# A nanobody against an EthD protein: notes on successive mutations

The target was an EthD protein from Hyphomicrobiales; the sequence below may be only one domain of it.

Target sequence: MIVRMAFFRGTIHPGHEQAFEAFVLERLKPMWLRFPGLRDLSIQFERARDDGAPPIPLVLSMRFDDWGALQHALADPIRMESRAVTAELLTLFDGKVEHHVFEA

The binder was a nanobody, a single antibody domain that contacts its target mainly through three loops, CDR1 to CDR3.

Starting nanobody: QVQLVESGGGLVQAGGSLRLSCAASGSIYYIEMMGWYRQAPGKERELVAAITHSGDINYADSVKGRFTISRDNAKNTVYLQMNSLKPEDTAVYYCNFADERRSRNVLRFRSYWGKGTPVTVSS

Both chains are numbered sequentially from their first residue. Every structure and every outcome here was computed, not measured, so each verdict on binding is a prediction drawn from a modeled interface.

The site on the target combined a helix carrying L25, K29, P30, L33 and R34, a loop from F35 to L38, and a strand from R39 to F45. H72 lay at one edge. The surface was largely greasy, with positive charge at K29, R34 and R39 and negative charge at D40. In the starting model, the nanobody's CDR3 ran along the target strand, pairing backbone to backbone at R39, L41 and I43. CDR1 sat over the helix, and framework residues Y37 and W113 covered the loop.

Each mutant was built on the running best, which at first was the starting design.

## F109Y

F109, in CDR3, packed on the target's K29, L33 and L41, and its backbone paired with L41. The mutation kept the aromatic ring and added a hydroxyl.

Next to the running best, the F109Y variant was predicted to bind the target about equally well, so F109 stayed. Y109 kept all the old contacts and gained a hydrogen bond to K29, while the binder's A50 now packed on R34. The extra polar contact probably brought little net gain.

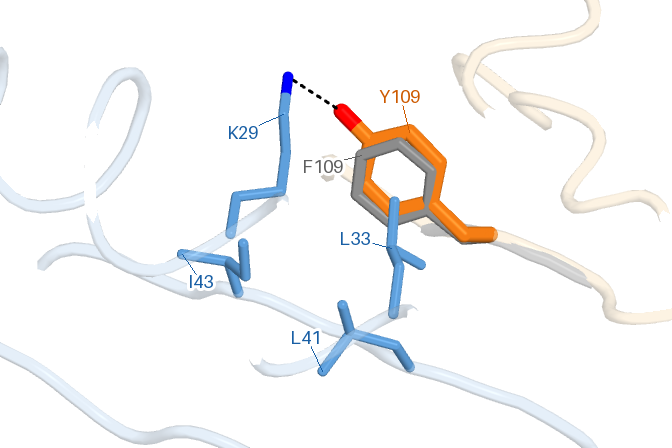
Close-up of F109Y with target residues K29, L33, L41 and I43; the old side chain is gray, the new one orange and the target blue. These views use one predicted model apiece and draw its polar contacts as dashes; some don't hold up in repeat predictions, and the text doesn't count them.

## E32D and N105S

E32, in CDR1, formed a salt bridge with the target's K29 and packed on K29 and L33. N105, in CDR3, made only marginal contact with R47. The first mutation shortened an acid; the second replaced an amide with a small hydroxyl.

In the double mutant, the binder's predicted hold on the target was weaker, and neither change was kept. D32 retained the salt bridge but lost the packing, S105 had no lasting contact, and S111 gained a hydrogen bond to the backbone of L38. The shorter acid may have covered the helix less well, though the pair could not be separated here.

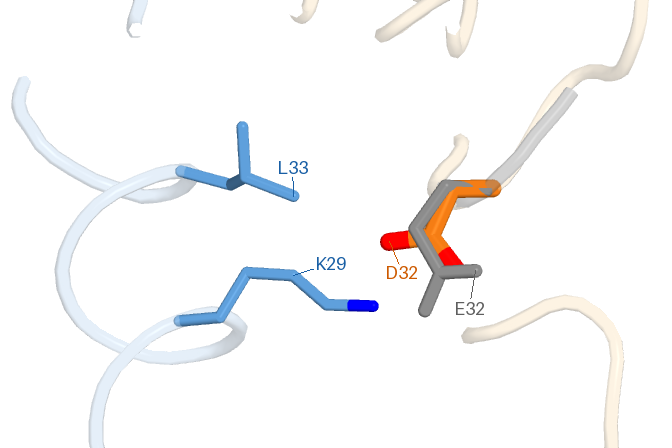
Close-up of E32D beside target residues K29 and L33.

## F109W and S111G

F109 again packed on K29, L33 and L41. S111, further along CDR3, packed on the target's R39 and paired with its backbone. One mutation enlarged the aromatic side chain; the other removed a side chain altogether.

In simulations of the complex, this variant was predicted to bind far less favorably than the running best, which stood. The model settled on no reliable placement, so there were no new contacts to read. The bulkier indole may have fitted poorly, but glycine's flexibility could equally have contributed.

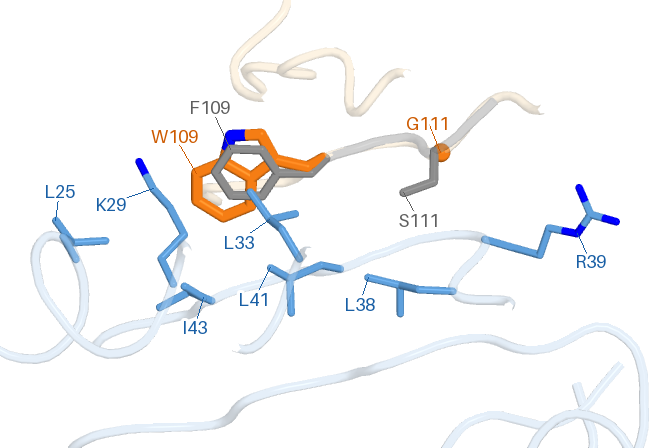
Close-up of F109W and S111G, with target residues L25, K29, L33, L38, R39, L41 and I43.

## R104H

R104, in CDR3, had no lasting contact with the target. The mutation exchanged a long, charged side chain for a smaller ring.

The predicted effect of R104H on target engagement was comparable to the running best, and R104 was retained. H104 made no lasting contact either, which fits a position that mattered little to the modeled interface.

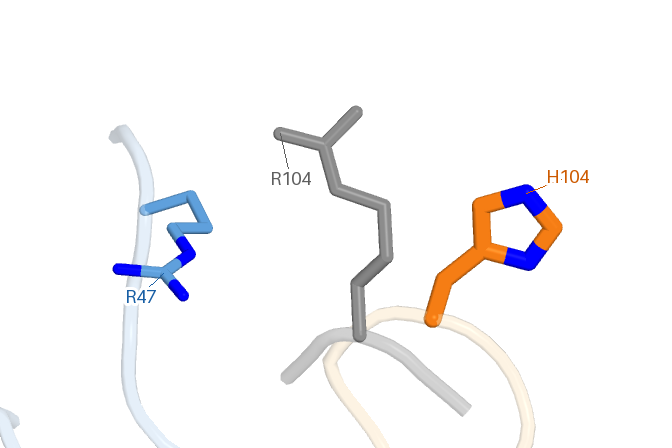
Close-up of R104H, with target residue R47.

## N58W, L107D and R108F

N58, in CDR2, hydrogen-bonded to the target's R34 and packed on it. L107, in CDR3, packed on L25 and paired with the backbone of I43. R108, its neighbor, only grazed L41 and S42. The mutations brought in a large aromatic, an acid and another aromatic.

The triple mutant was predicted to underperform the running best by a wide margin and was dropped. No trustworthy pose emerged. An acid facing greasy L25 is a plausible liability, but the three changes could not be told apart.

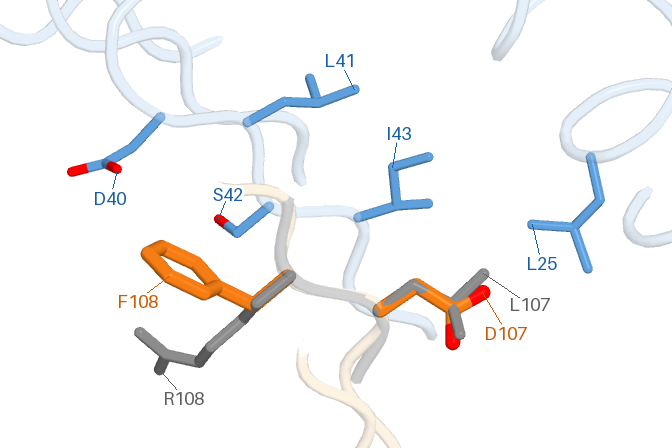
Close-up of L107D and R108F, with target residues L25, D40, L41, S42 and I43.

## R108E

R108 made slight contact with L41 and S42, close to the target's acidic D40. This mutation reversed its charge.

Next to the running best, the R108E variant was predicted to bind the target worse, and R108 stayed. E108 grazed the same two residues, so contacts alone did not explain the loss. Repulsion between the new acid and nearby D40 is a reasonable inference.

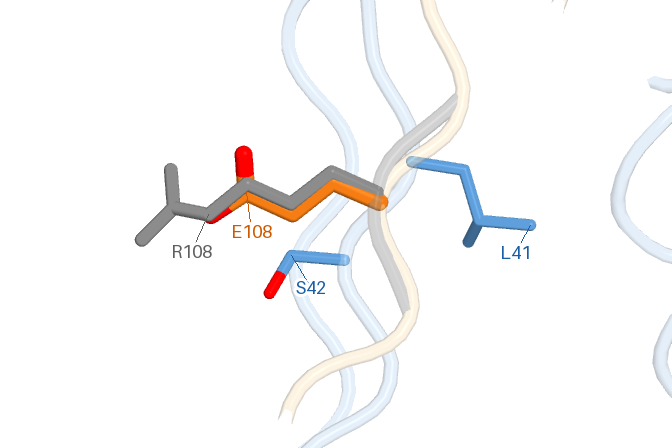
Close-up of R108E, with target residues L41 and S42.

## R104F and L107M

R104 still lacked lasting target contact, while L107 packed on L25 and paired with I43. The mutations placed an aromatic at the first position and a flexible, greasy side chain at the second.

The double mutant's hold on the target was predicted to be weaker, and the running best was unchanged. F104 touched nothing consistently. M107 kept the backbone pairing and packed on both L25 and I43, so the listed contacts did not account for the loss, nor did they show which mutation caused it.

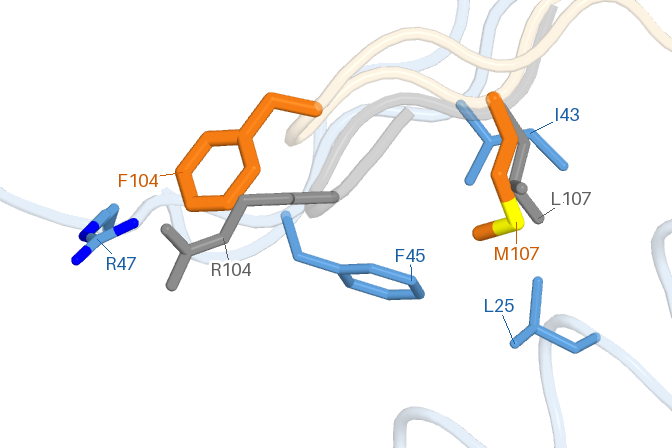
Close-up of L107M and R104F, with target residues L25, I43, F45 and R47.

## E100I and R108D

E100, in CDR3, had no lasting target contact, and R108 grazed L41 and S42. One mutation replaced an acid with a greasy side chain; the other replaced a base with a short acid.

In the modeled complex, this variant was predicted to bind far less favorably than the running best, and both original residues were kept. No dependable pose was available. An acid at 108 would again sit near D40, which may have hurt, but E100I could also have played a part.

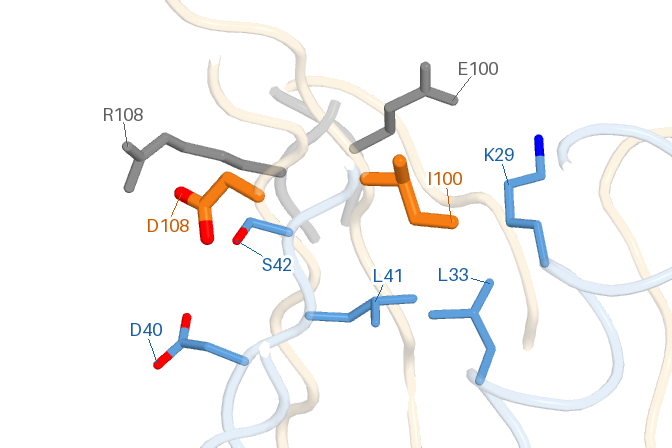
Close-up of R108D and E100I, laid onto the earlier design's pose, with target residues K29, L33, D40, L41 and S42.

## M33N, N58Q and F109M

M33, in CDR1, packed on the target's P30, L33 and R34. N58 bonded to R34, and F109 packed on K29, L33 and L41. The mutations made position 33 polar, lengthened the amide at 58 and removed the aromatic ring at 109.

The predicted effect on target engagement was a large reduction, and none of the three was carried forward. The model gave no reliable placement. Exchanging greasy M33 for a polar amide may have weakened the cover over the helix, but the contributions remained tangled.

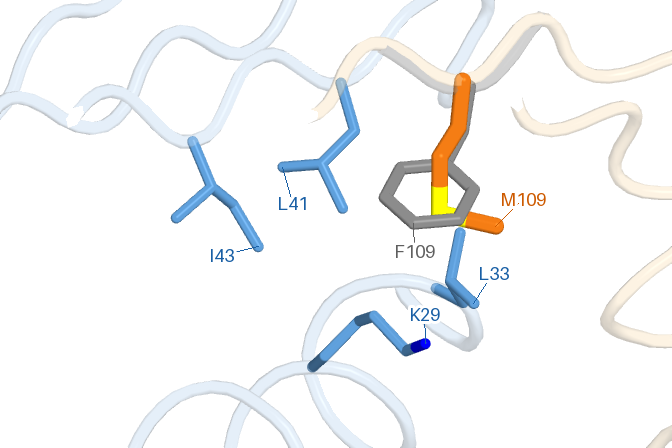
Close-up of F109M, with target residues K29, L33, L41 and I43.

## A50K, F109Q and S111T

A50, in CDR2, lay at the margin of the target's R34. F109 filled its greasy site, and S111 packed on and paired with R39. The mutations added a positive charge, a polar amide and a slightly larger hydroxyl side chain.

The triple mutant was predicted to underperform the running best badly, and it was set aside. Again no pose could be trusted. The polar amide at 109 was poorly matched to L33 and L41, a possible cause that this combination could not isolate.

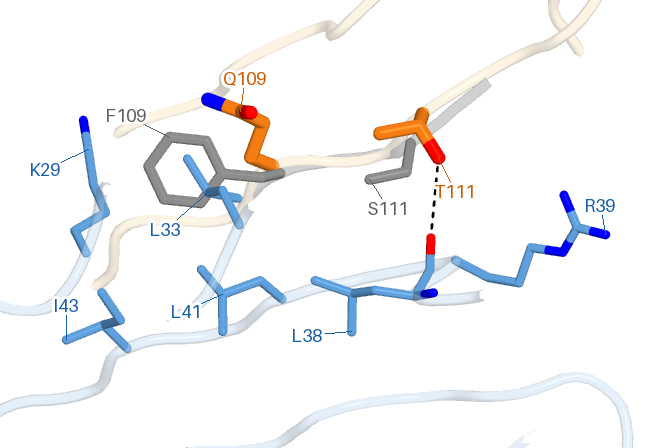
Close-up of F109Q and S111T, with target residues K29, L33, L38, R39, L41 and I43.

## L107Y

L107 packed on the target's L25 and paired with the backbone of I43. The mutation replaced its compact greasy side chain with a larger aromatic one.

Next to the running best, the L107Y variant was predicted to bind the target better, and it became the new running best. Y107 kept the L25 packing and the I43 pairing and added packing on F45. The broader aromatic surface probably suited this greasy patch.

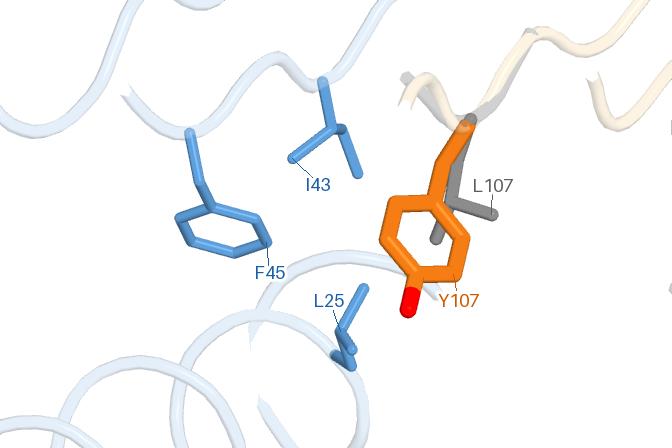
Close-up of L107Y, with target residues L25, I43 and F45.

## R108K

With Y107 in place, R108 still made marginal contact with L41 and S42. The mutation kept its positive charge but changed the side chain carrying it.

The mutant's hold on the target was predicted to be essentially unchanged, so R108 stayed. K108 grazed the same residues, and the binder's R110 now packed on D40. Preserving the charge near D40 may explain why little changed.

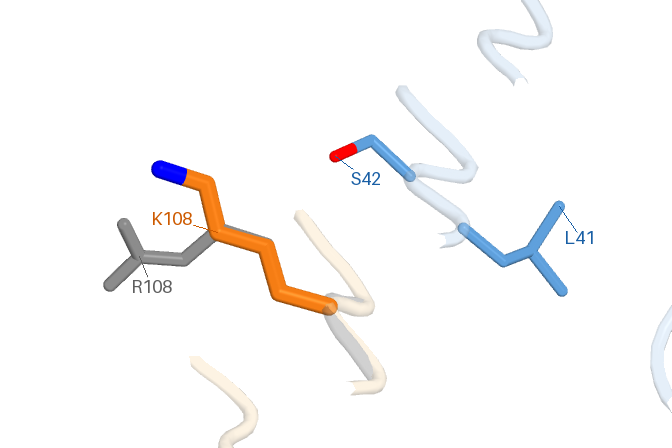
Close-up of R108K, with target residues L41 and S42.

## V106I

V106, in CDR3, packed on the target's Q44. The mutation lengthened this greasy side chain slightly.

In simulations of the complex, the V106I variant was predicted to bind about as favorably as the running best, and V106 remained. I106 made the same contact with Q44, consistent with a modest change in size.

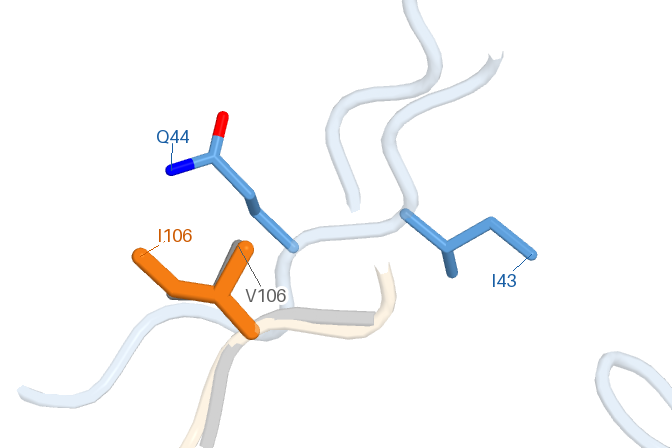
Close-up of V106I, with target residues I43 and Q44.

## E32D

E32 still packed on K29 and L33 and held its salt bridge with K29. This time the shorter acid was tested alone, on the background carrying Y107.

The predicted effect of E32D on target engagement was a reduction, and E32 was kept. D32 held the salt bridge but again lost its packing, even as M33 gained contact with P30. Charge alone seemed insufficient; the longer side chain probably mattered too.

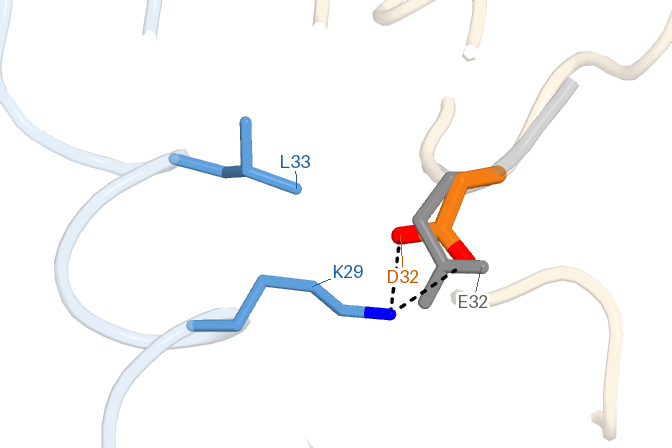
Close-up of E32D on the Y107 background, with target residues K29 and L33.

## M33L, V106I and S111I

In the running best, M33 packed on the target's L33 and R34, V106 packed on Q44, and S111 packed on and paired with R39. The mutations gave position 33 a branched greasy side chain, lengthened the one at 106 and replaced the small polar one at 111 with a greasy one.

The triple mutant was predicted to outperform the running best, and all three changes were carried forward. The binder's L33 kept only the target's L33, and I106 kept Q44. I111 held the R39 pairing and packed on L38, R39 and D40. That wider greasy contact may have helped, although M33L was never tested alone; V106I by itself had made little difference.

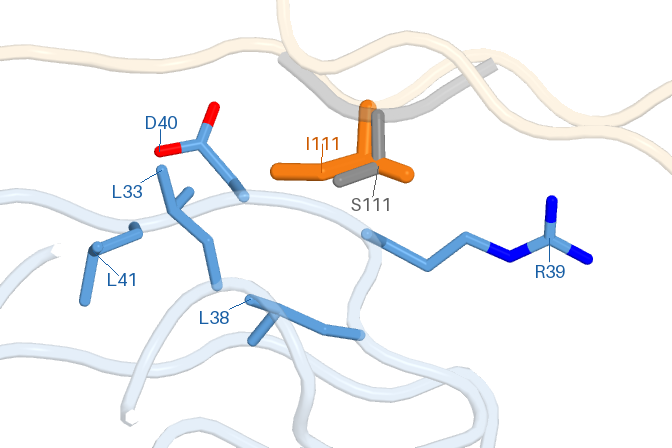
Close-up of S111I, with target residues L33, L38, R39, D40 and L41.

## R108Y, F109G and R110W

R108 grazed D40, L41 and S42. F109 packed on K29, L33 and L41, while R110 formed a salt bridge with D40 but sat near the like-charged R63. The mutations put aromatics at 108 and 110 and removed the side chain at 109.

Next to the running best, this variant was predicted to bind the target far worse, and it was rejected. Y108 packed on S42, W110 packed on D40, and E100 gained a salt bridge with K29. G109 kept only its backbone pairing, while Y37 lost its contacts with R34 and P36 and N58 lost its bond to R34. Losing the F109 ring likely contributed, though the blame could not be apportioned.

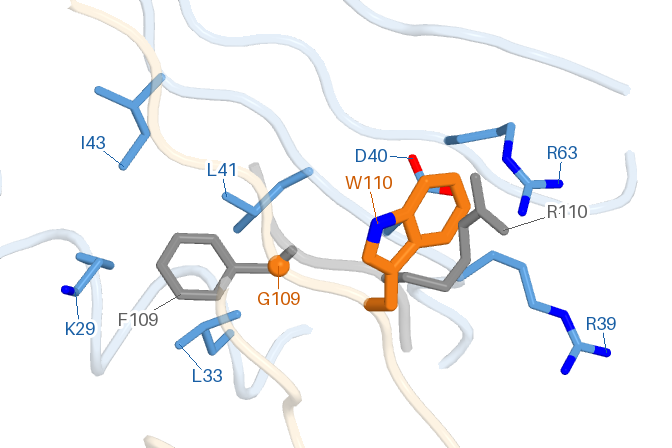
Close-up of F109G and R110W, with target residues K29, L33, R39, D40, L41, I43 and R63.

## M34Q and S103I

M34, in CDR1, and S103, in CDR3, had no lasting target contact. The mutations made the first position polar and the second greasy.

In the double mutant, the binder's hold on the target was predicted to be stronger, and both changes were carried forward. Neither Q34 nor I103 gained a lasting contact, so the interface did not explain the gain, and the pair was not separated.

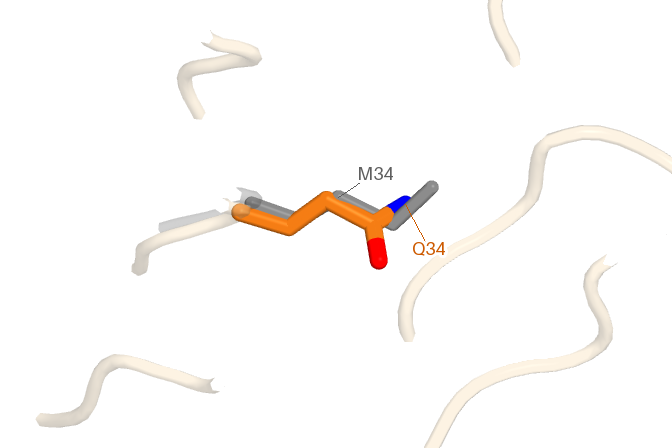
Close-up of M34Q, with no target residue near enough to be drawn.

## The final design

The last running best was the overall best, predicted to bind far better than the starting design. It carried M33L, M34Q, S103I, V106I, L107Y and S111I.

Final nanobody: QVQLVESGGGLVQAGGSLRLSCAASGSIYYIELQGWYRQAPGKERELVAAITHSGDINYADSVKGRFTISRDNAKNTVYLQMNSLKPEDTAVYYCNFADERRIRNIYRFRIYWGKGTPVTVSS

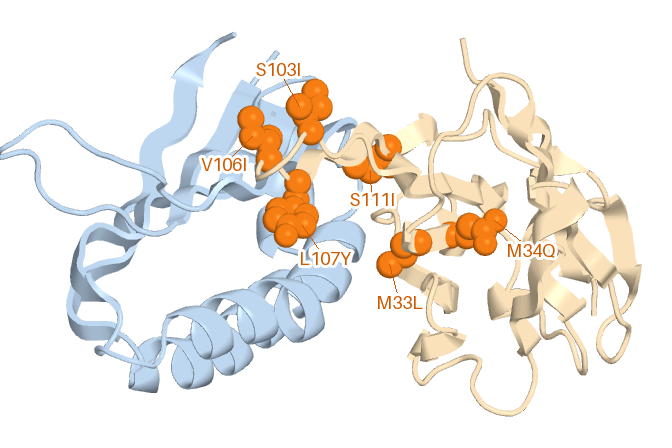
The whole final complex, with the target pale blue, the binder pale orange and the side chains that differ from the start shown as orange spheres.

## What this target wants from a binder

The predictions favored an aromatic at binder position 107, where tyrosine reached the target's L25 and F45. They also favored an aromatic at 109, over K29, L33 and L41: phenylalanine and tyrosine scored alike, while tryptophan, methionine, glutamine and glycine appeared only in combinations that fared far worse. At 111, isoleucine looked promising beside L38, R39 and D40, but it arrived with other changes.

At 32, glutamate was the better acid, pairing charge with packing against K29 and L33. Position 108 favored a positive charge near D40; glutamate there was unfavorable by itself. A greasy residue at 33 and asparagine at 58, facing R34, were sound choices to keep, though their replacements were never tested alone. Y37 and W113 held the F35–L38 loop in the final model and also merit keeping.

The main things to avoid were acids near D40, a shortened acid at 32 and, more tentatively, loss of the ring at 109. The M34Q and S103I pair adds a caution: a predicted gain can come without any visible new contact.